Target, the Decoration protein of Salmonella enterica: MANPNFSPSWPLYKDADGVNVSALPIKAIKYANDGSANAEFDGPYADQYMSAQTVAVFKTEVGGYLFRSQYGELLYMSKTAFEANYTSASGSVANAETADK

Starting minibinder: QSREEMELLVVKFYLPELEEALLEAVLNARSREELTRMIDELIREHREEVYRRVPSEKLRRNFERVVRIQRKTVLSQ

Backbone model:
């Protein structure tokens, strides 16, 4: 199903300590009867399977972020939590703080 | 060198194993206090296995940063 040549890298983000994660905000979720789901994203990114355990533990919802470290685990944070802890790593600070000055 | 590759493989093995264990703990815990104790015990156990096999200070530091992310993520519910 997944094609390795077809799996573009997710955008990079970093926390205050400079630890990089790759992350995408969820645009839509398609739930299965067993409680698992597929997350859909804007852009060219393949859908991401989320186990029933992931869905149940994190209460994943549209607008929240799926993210992973360079070691490959899949995690989730709400939009508010993720944006409070992470900023885009592409080309320096691409957040609202520049408007603050 | 070959040693550093082996150490990286150890970190790459234990971090996803820890994540899976933490998710299971969330589903099984009956209280927040019990969850916190289970999470901290799981982290301690995995840290011991990693530190025994990974003397690299840099890899240990990276391991700890990701563990902090995993812990924060699981507990922020």
């Amino acid at each position: 199903m997944a094609n390795p040549n077809f799996s573009p890298s997710w955008p990079l983000y970093k926390d205050a300590d400079g630890v990089n994660v790759s992350a995408l905000p969820i645009k839509a979720i398609k739930y299965a009867n067993d409680g698992s789901a597929n997350a859909e994203f804007d852009g060219p990114y393949a859908d991401q399977y989320m186990s029933a355990q992931t869905v149940a533990v994190f209460k994943t919802e549209v607008g929240g972020y799926l993210f992973r470290s360079q070691y490959g685990e899949l995690l989730y944070m709400s939009k508010t939590a993720f944006e409070a802890n992470y900023t885009s790593a592409s080309g320096s600070v691409a957040n609202a703080e520049t408007a603050d000055k | 060198q070959s040693r550093e590759e082996m150490e990286l493989l150890v970190v790459k093995f234990y971090l996803p194993e820890l994540e899976e264990a933490l998710l299971e703990a969330v589903l099984n815990a009956r209280s927040r206090e019990e969850l916190t104790r289970m999470i901290d015990e799981l982290i301690r156990e995995h840290r011991e296995e990693v530190y025994r096999r990974v003397p690299s200070e840099k890899l240990r530091r990276n391991f700890e940063r990701v563990v902090r992310i995993q812990r924060k993520t699981v507990l922020s519910q």

All structures and effects on binding described here were computed by a predictive model, and none was measured.

## Variant 1

Lys12Arg+Glu24Tyr+Val26Ile changed the binder's first helix, where Lys12 lay against target Tyr71, Glu24 grazed target Gln53 and Val26 rested on target Val57. Per the prediction, the set appeared to boost binding greatly, and it became the incumbent.

Arg12 and Ile26 kept the same partners, while Tyr24 made no lasting contact. The larger isoleucine may have covered Val57 better, but no replacement could be credited alone.

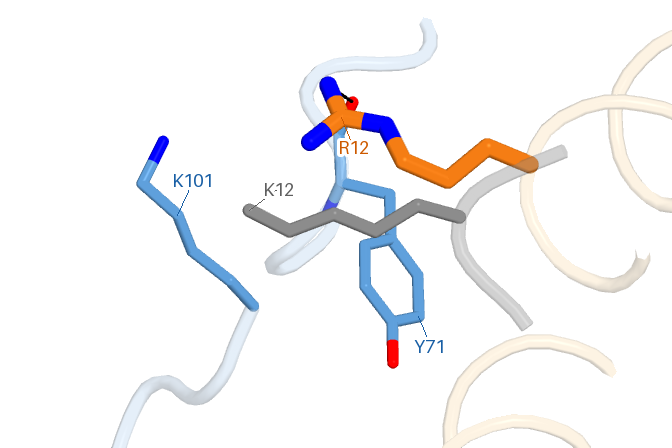
Lys12Arg, with the old side chain gray, the new one orange, and target Tyr71 and Lys101 blue. These views use one predicted model apiece and draw its polar contacts as dashes; the description keeps to bonds found in a majority of the models.

## Variant 2

In Glu20Leu+Asn62Phe+Lys72Asp, Glu20 had grazed target Gln53, Asn62 had hydrogen-bonded to target Tyr71, and Lys72 had formed a salt bridge with target Asp15. Should these be adopted, the model predicted, the target would be held far more weakly.

The binder sat differently, with Phe62 on target Val19, Val21 and Tyr86, and Asp72 out of steady contact. Reversing the charge that had paired with Asp15 plausibly contributed.

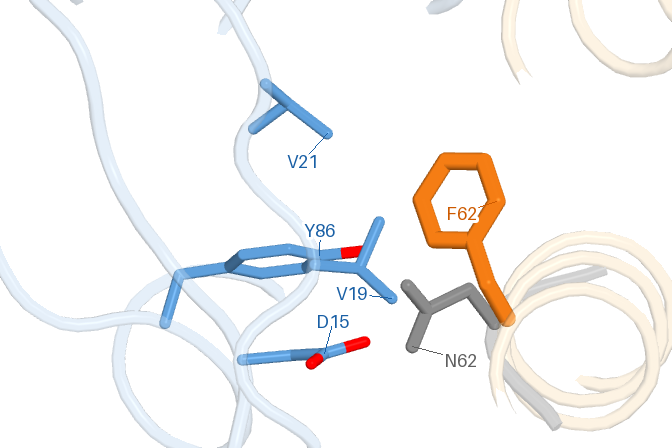
Asn62Phe near target Val19, Val21 and Tyr86, with the old binder laid onto the new pose.

## Variant 3

Pro16Asp+Leu42Ala+Asn62His replaced a proline that brushed target Glu73, a leucine away from the interface, and the asparagine on target Gln70 and Tyr71. The predicted consequence was strengthened binding, and this became the incumbent.

The binder shifted: His62 lay against target Tyr71 and hydrogen-bonded to target Glu73, while binder Glu19 gained a hydrogen bond to target Gln53. Histidine offers both a ring and a hydrogen-bond donor, which may suit this aromatic and acidic pair. Removing a proline from the first helix could also have helped.

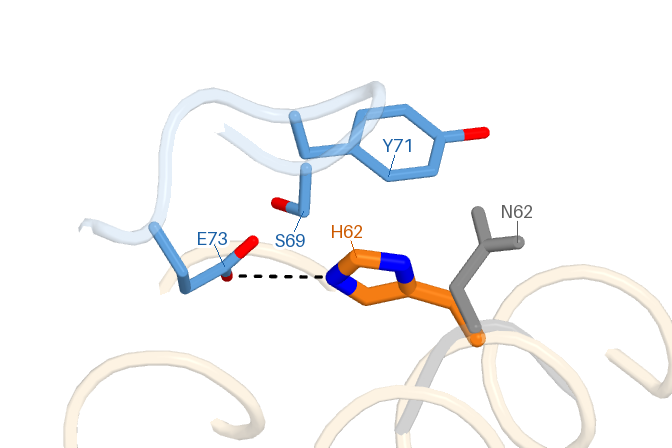
Asn62His near target Ser69, Tyr71 and Glu73, with the old binder laid onto the new pose.

## Variant 4

Leu23Thr+His62Asn+Ile69Met reverted position 62 and altered two hydrophobic contacts: Leu23 on target Gln53 and Val57, and Ile69 on target Phe67, Leu75 and Met77. Introducing them sharply decreased predicted affinity, so they were dropped.

The model could not place the binder reliably. Since asparagine had been workable at 62 earlier, the disturbed hydrophobic packing probably shared the blame.

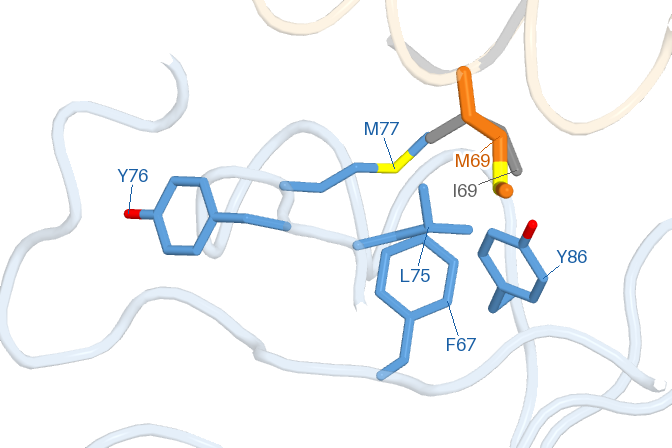
Ile69Met laid onto the earlier pose, near target Phe67, Leu75 and Met77.

## Variant 5

Glu19Leu+Ile26Trp+His62Met removed the side chains that hydrogen-bonded to target Gln53 and Thr54 (Glu19) and Glu73 (His62), and enlarged the one on target Val57. This variant's affinity was estimated to be lower than that of the incumbent, which stayed.

In a different pose, Leu19 met target Phe58, Leu74 and Leu75, Trp26 remained on Val57, and Met62 moved to target Val19. The new hydrophobic contacts apparently did not make up for polar ones that may have set the orientation.

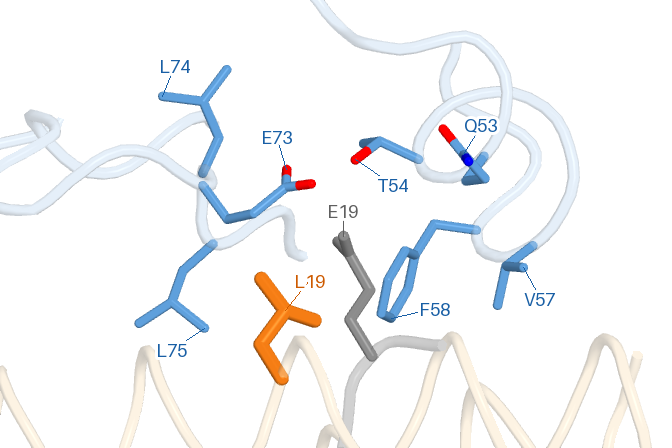
Glu19Leu with target Gln53, Thr54, Phe58, Leu74 and Leu75.

## Variant 6

Leu23Gln+His62Asn+Lys72Leu changed the leucine on target Val57, the histidine on target Glu73, and a lysine that now touched target Met77 and Asn85. It yielded a binder expected to grip far less firmly than the incumbent, and was discarded.

No dependable pose emerged. As in variant 4, a polar residue at 23 accompanied the loss of His62, so their effects could not be separated.

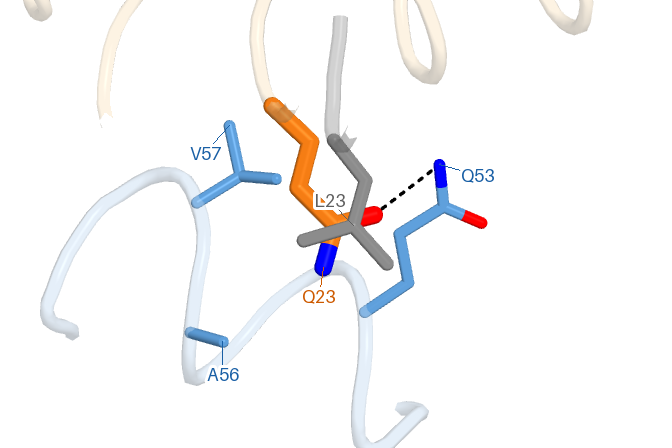
Leu23Gln with target Gln53, Ala56 and Val57.

## Variant 7

Leu23Glu+Ile26Met+His62Phe replaced two residues covering target Val57, along with the histidine on target Tyr71 and Glu73. Per the model, it appeared to compromise binding severely and was not kept.

The binder's placement was uncertain. A charge against valine is likely to be costly, and phenylalanine retains a ring but cannot donate histidine's hydrogen bond.

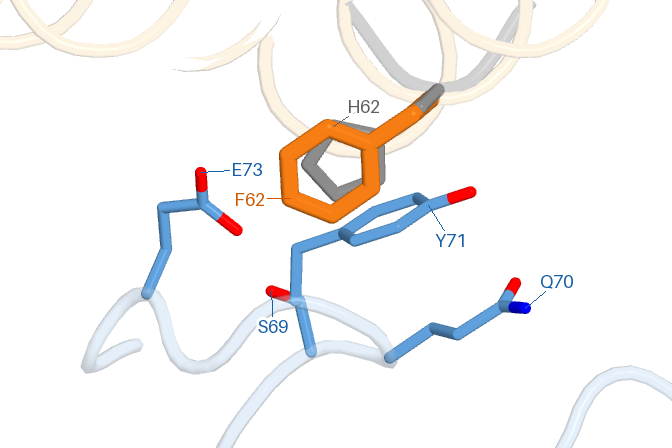
His62Phe laid onto the earlier pose, near target Tyr71 and Glu73.

## Variant 8

Before Glu19Gln+Ile69Gln+Gln70His, Glu19 bonded to target Gln53 and Thr54, Ile69 sat on target Phe67, Leu75 and Met77, and Gln70 also touched Leu75. Had this set been adopted, the target would have been held much more weakly, according to the prediction.

The model settled on no clear arrangement. Putting a polar amide on the hydrophobic patch beneath Ile69 was one plausible cause.

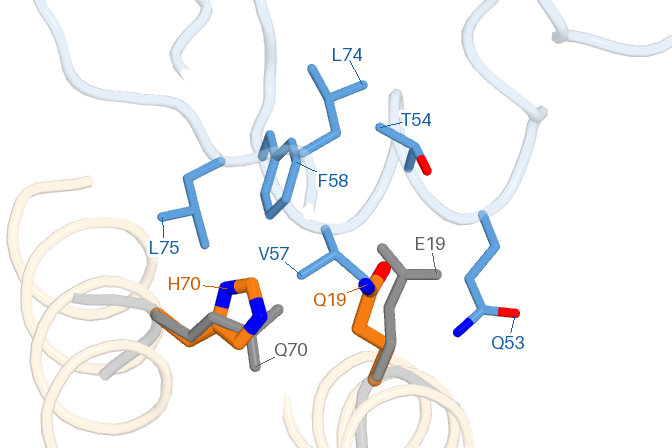
Glu19Gln+Gln70His with target Gln53, Thr54, Val57 and Leu75.

## Variant 9

His62Ile+Arg65Val+Gln77Glu affected the third helix and the tail. His62 had bonded to target Glu73, Arg65 had leaned on target Val19, and Gln77 had bonded to the backbone of target Val57 and Phe58. The computed consequence was greatly weakened binding, and the incumbent stood.

There was no trustworthy pose to inspect. All three replacements removed side-chain hydrogen-bond donors, and the two beta-branched residues may also have destabilized the helix.

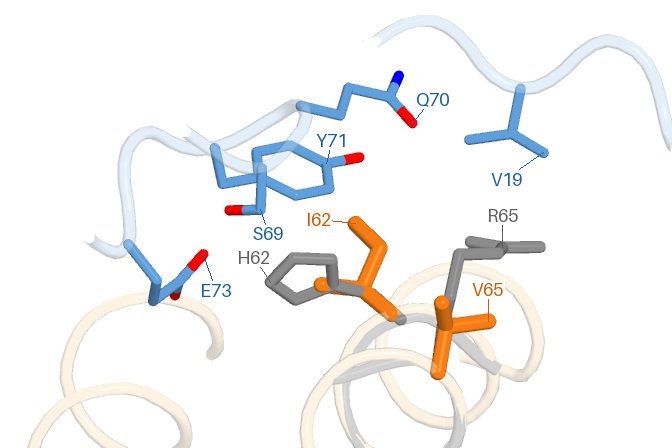
His62Ile+Arg65Val laid onto the earlier pose, near target Val19, Tyr71 and Glu73.

## Variant 10

In Leu15Lys+Lys58Met+Leu59Phe, Leu15 had rested on target Glu73, while Leu59 and, faintly, Lys58 had touched target Tyr71. Introducing the set decreased modelled affinity steeply, and it was dropped.

Each new residue kept its predecessor's partner, though binder Glu19 no longer packed against target Thr54. The contacts did not explain so large a loss.

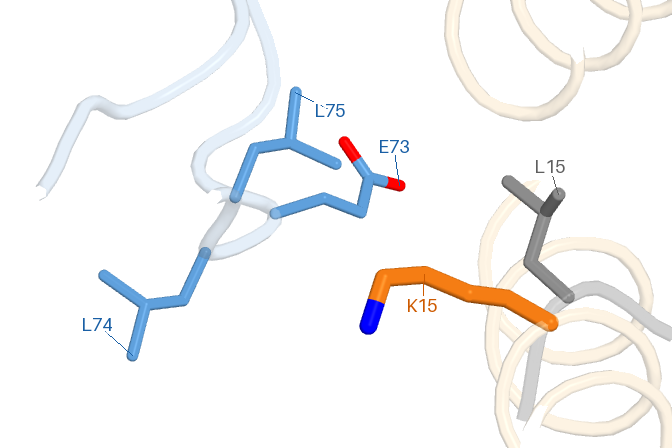
Leu15Lys with target Glu73, Leu74 and Leu75.

## Variant 11

Glu20Lys+Arg30Asp+His62Leu reversed two charges with little or no target contact and replaced the histidine on target Tyr71 and Glu73. The variant's affinity was estimated to be far below that of the incumbent, which remained.

No reliable complex was obtained. Leucine's inability to hydrogen-bond to Glu73 was a likely factor, although the charge reversals could have mattered too.

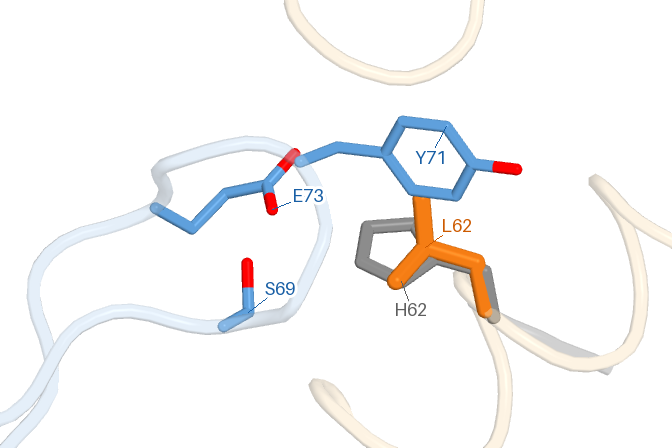
His62Leu laid onto the earlier pose, near target Ser69, Tyr71 and Glu73.

## Variant 12

Arg12Gln+Leu22Ile+His62Trp changed an arginine bonded to the backbone of target Tyr71, a leucine on target Val57, and the histidine bonded to target Glu73. It yielded a binder predicted to grip much less firmly, and was set aside.

The pose shifted, with Gln12 bonding to target Ser69, and Trp62 reaching target Val19 and Tyr86. Phenylalanine and methionine at 62 had also ended up by Val19, suggesting that large hydrophobic groups fit histidine's site poorly. Binder Asp16 also came near the like charge of target Glu73.

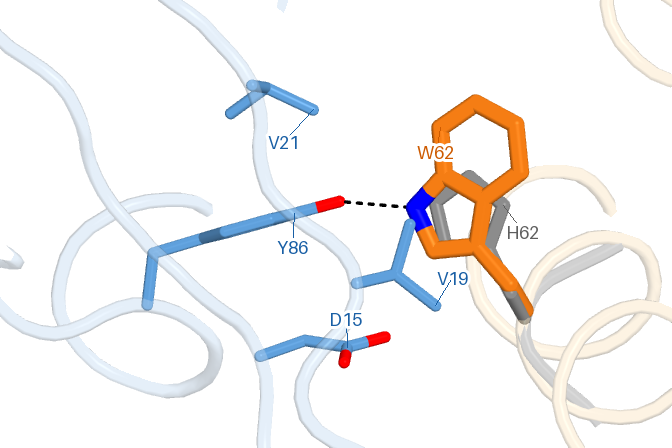
His62Trp near target Val19, Val21 and Tyr86, with the old binder laid onto the new pose.

## Variant 13

Glu34Asp+Glu64Asp+Lys72Gln shortened two acids outside the interface and replaced the lysine that lay on target Met77 and bonded to target Asn85. Per the prediction, it appeared to boost binding, and it became the incumbent.

Gln72 only skimmed target Met77, Ala81 and Asn85. Binder Arg65 gained a salt bridge with target Asp15, while binder Glu19 lost its bond to target Gln53. The salt bridge may explain the gain, but which replacement promoted it was unresolved.

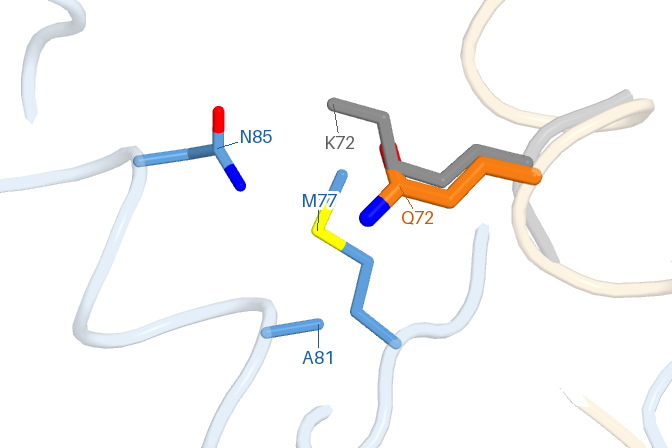
Lys72Gln with target Met77, Ala81 and Asn85.

## Variant 14

Before Glu19Trp+Gln70Phe+Thr73Pro, Glu19 bonded to target Thr54, Gln70 touched target Leu75, and Thr73 lay on target Phe58 and bonded to the backbone of target Tyr76. Should the set be adopted, the model indicated, the target would be held far more weakly. It was not kept.

All three new residues touched Phe58, but those hydrogen bonds vanished, and binder Leu22 and Leu23 left target Val57. The bulky rings may have lifted the first helix, and proline probably strained the third.

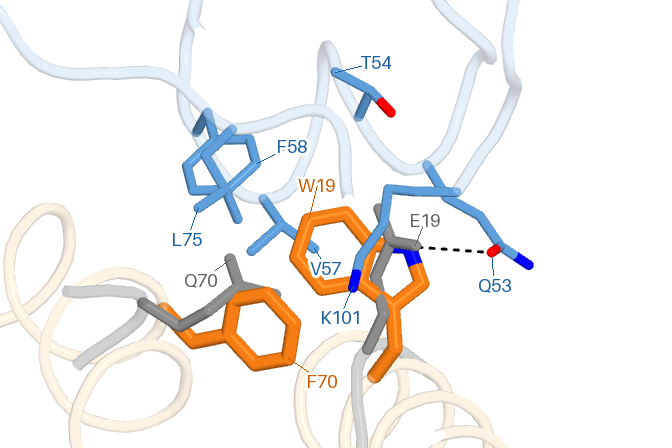
Glu19Trp+Gln70Phe with target Thr54, Val57, Phe58 and Leu75.

## Variant 15

Glu4Met+Glu19Thr+Ile69Gln replaced a glutamate grazing target Tyr71, the glutamate bonded to target Thr54, and the isoleucine on target Phe67, Leu75 and Met77. The predicted consequence was much weaker binding, leaving the incumbent in place.

Met4 settled on Tyr71, Thr19 lost Thr54, and Gln69 gave up Leu75 while bonding to target Tyr86. As in variant 8, glutamine seemed a poor substitute on this hydrophobic patch.

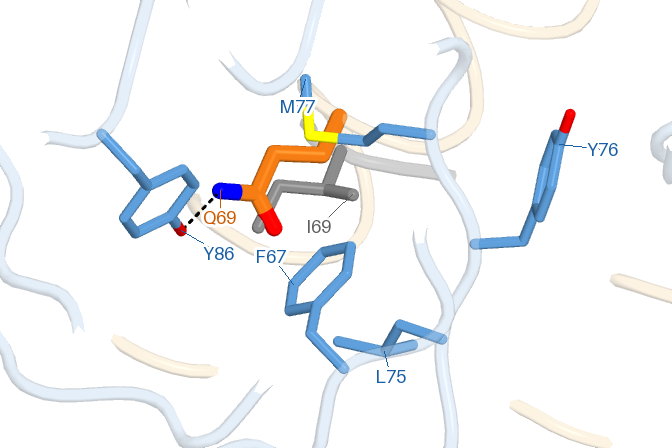
Ile69Gln with target Phe67, Leu75, Met77 and Tyr86.

## Variant 16

Glu4Ala+Glu20Asp+Gln70Met changed two residues that only brushed target Tyr71 and Gln53, plus the glutamine on target Leu75. Introducing them decreased predicted affinity, so they were dropped.

Ala4 lost contact, Asp20 stayed peripheral, and Met70 lay on target Phe58 instead of Leu75. That change of partner may have seated the third helix less favorably.

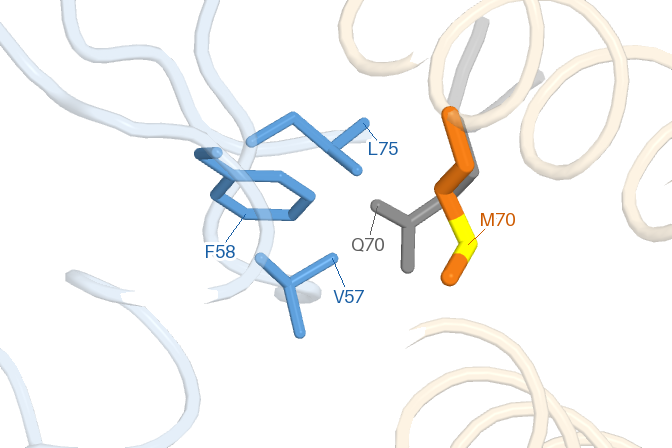
Gln70Met with target Val57, Phe58 and Leu75.

## Variant 17

In Leu8Ile+Glu19Asp+Leu23Lys, Leu8 had touched target Tyr71, Glu19 had bonded to target Thr54, and Leu23 had covered target Gln53 and Val57. The variant's affinity was estimated to be far lower than the incumbent's, and it was discarded.

Ile8 kept its partner and Lys23 took over the bond to Thr54, but Asp19 merely grazed target Phe58, and binder Leu22 left Val57. Aspartate was probably too short, and lysine's charge ill suited to the valine.

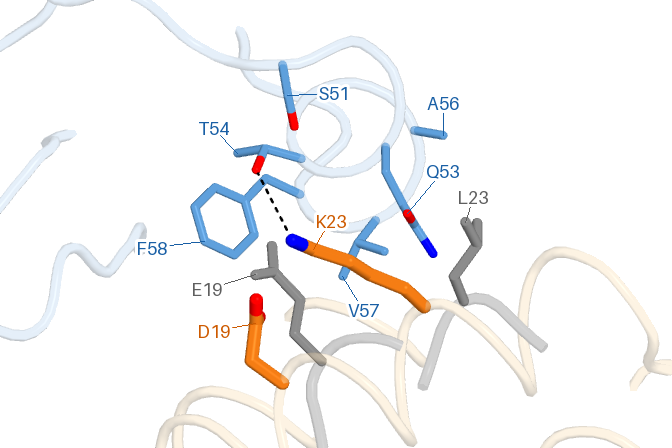
Glu19Asp+Leu23Lys with target Gln53, Thr54, Val57 and Phe58.

## Variant 18

Leu8Lys+Leu22Pro+Gln72Trp replaced leucines on target Tyr71 and Val57 and the glutamine skimming target Ala81. It yielded a binder modelled to grip far less firmly than the incumbent, which was retained.

The new residues touched those same partners, but binder Glu19 lost its bond to target Thr54 and its packing on Val57. A proline within the first helix could have distorted that neighboring turn.

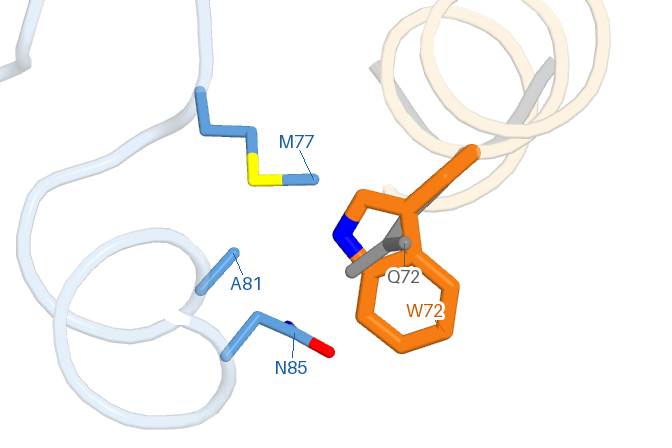
Gln72Trp with target Met77, Ala81 and Asn85.

## Variant 19

Before Glu4Leu+Leu15Ile+Gln70Ala, Glu4 brushed target Tyr71, Leu15 lay on target Glu73, and Gln70 touched target Leu75. Per the model, the set appeared to compromise binding heavily and was not adopted.

Leu4 made no lasting contact, Ile15 stayed on Glu73, and Ala70 met target Phe58. Binder Glu19 and His62 lost their hydrogen bonds to target Thr54 and Glu73, suggesting that altered packing had unsettled polar contacts elsewhere.

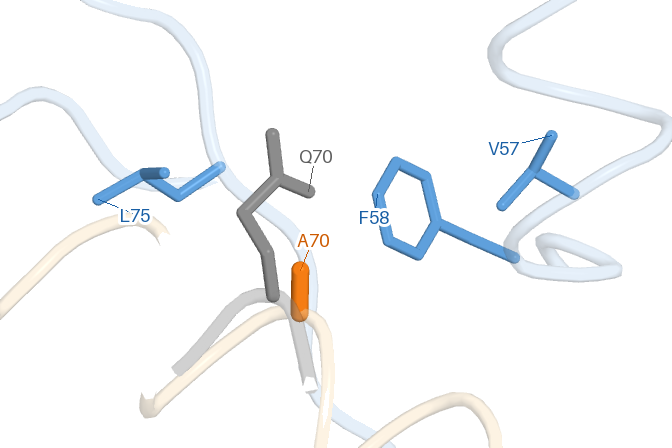
Gln70Ala with target Val57, Phe58 and Leu75.

## Final design

Variant 13 was the best overall and was predicted to bind far better than the start. It carried Lys12Arg+Glu24Tyr+Val26Ile, Pro16Asp+Leu42Ala+Asn62His and Glu34Asp+Glu64Asp+Lys72Gln.

Final sequence: QSREEMELLVVRFYLDELEEALLYAILNARSREDLTRMIDEAIREHREEVYRRVPSEKLRRHFDRVVRIQRQTVLSQ

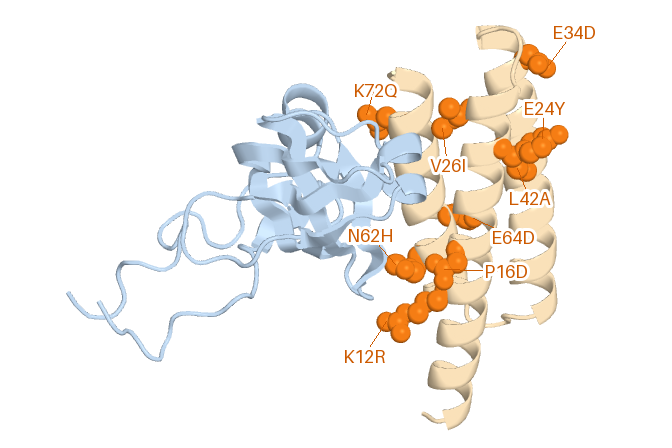
The final complex, with the target pale blue, the binder pale orange, and side chains that differ from the start as orange spheres.

## What the predictions favored

Because replacements always came in groups, these preferences are inferences. The predictions favored aliphatic side chains on two target patches: binder Leu22, Leu23 and Ile26 around target Val57, and binder Ile69 on target Phe67, Leu75 and Met77. Binder Leu8 and Leu59 also lay against target Tyr71.

Around these, they favored well-placed polar groups: binder His62 bonding to target Glu73, Glu19 reaching target Thr54, Arg65 pairing with target Asp15 and Asp17, and Arg12, Thr73 and Gln77 bonding to the target's backbone. Glutamine was preferred at binder position 70 and accepted at 72.

On the binder, the predictions argued against polar or charged residues at 23, glutamine at 69, and prolines within the contacting helices. Every variant that replaced Glu19, His62 or Gln70 also fared worse, even when it gained hydrophobic contacts.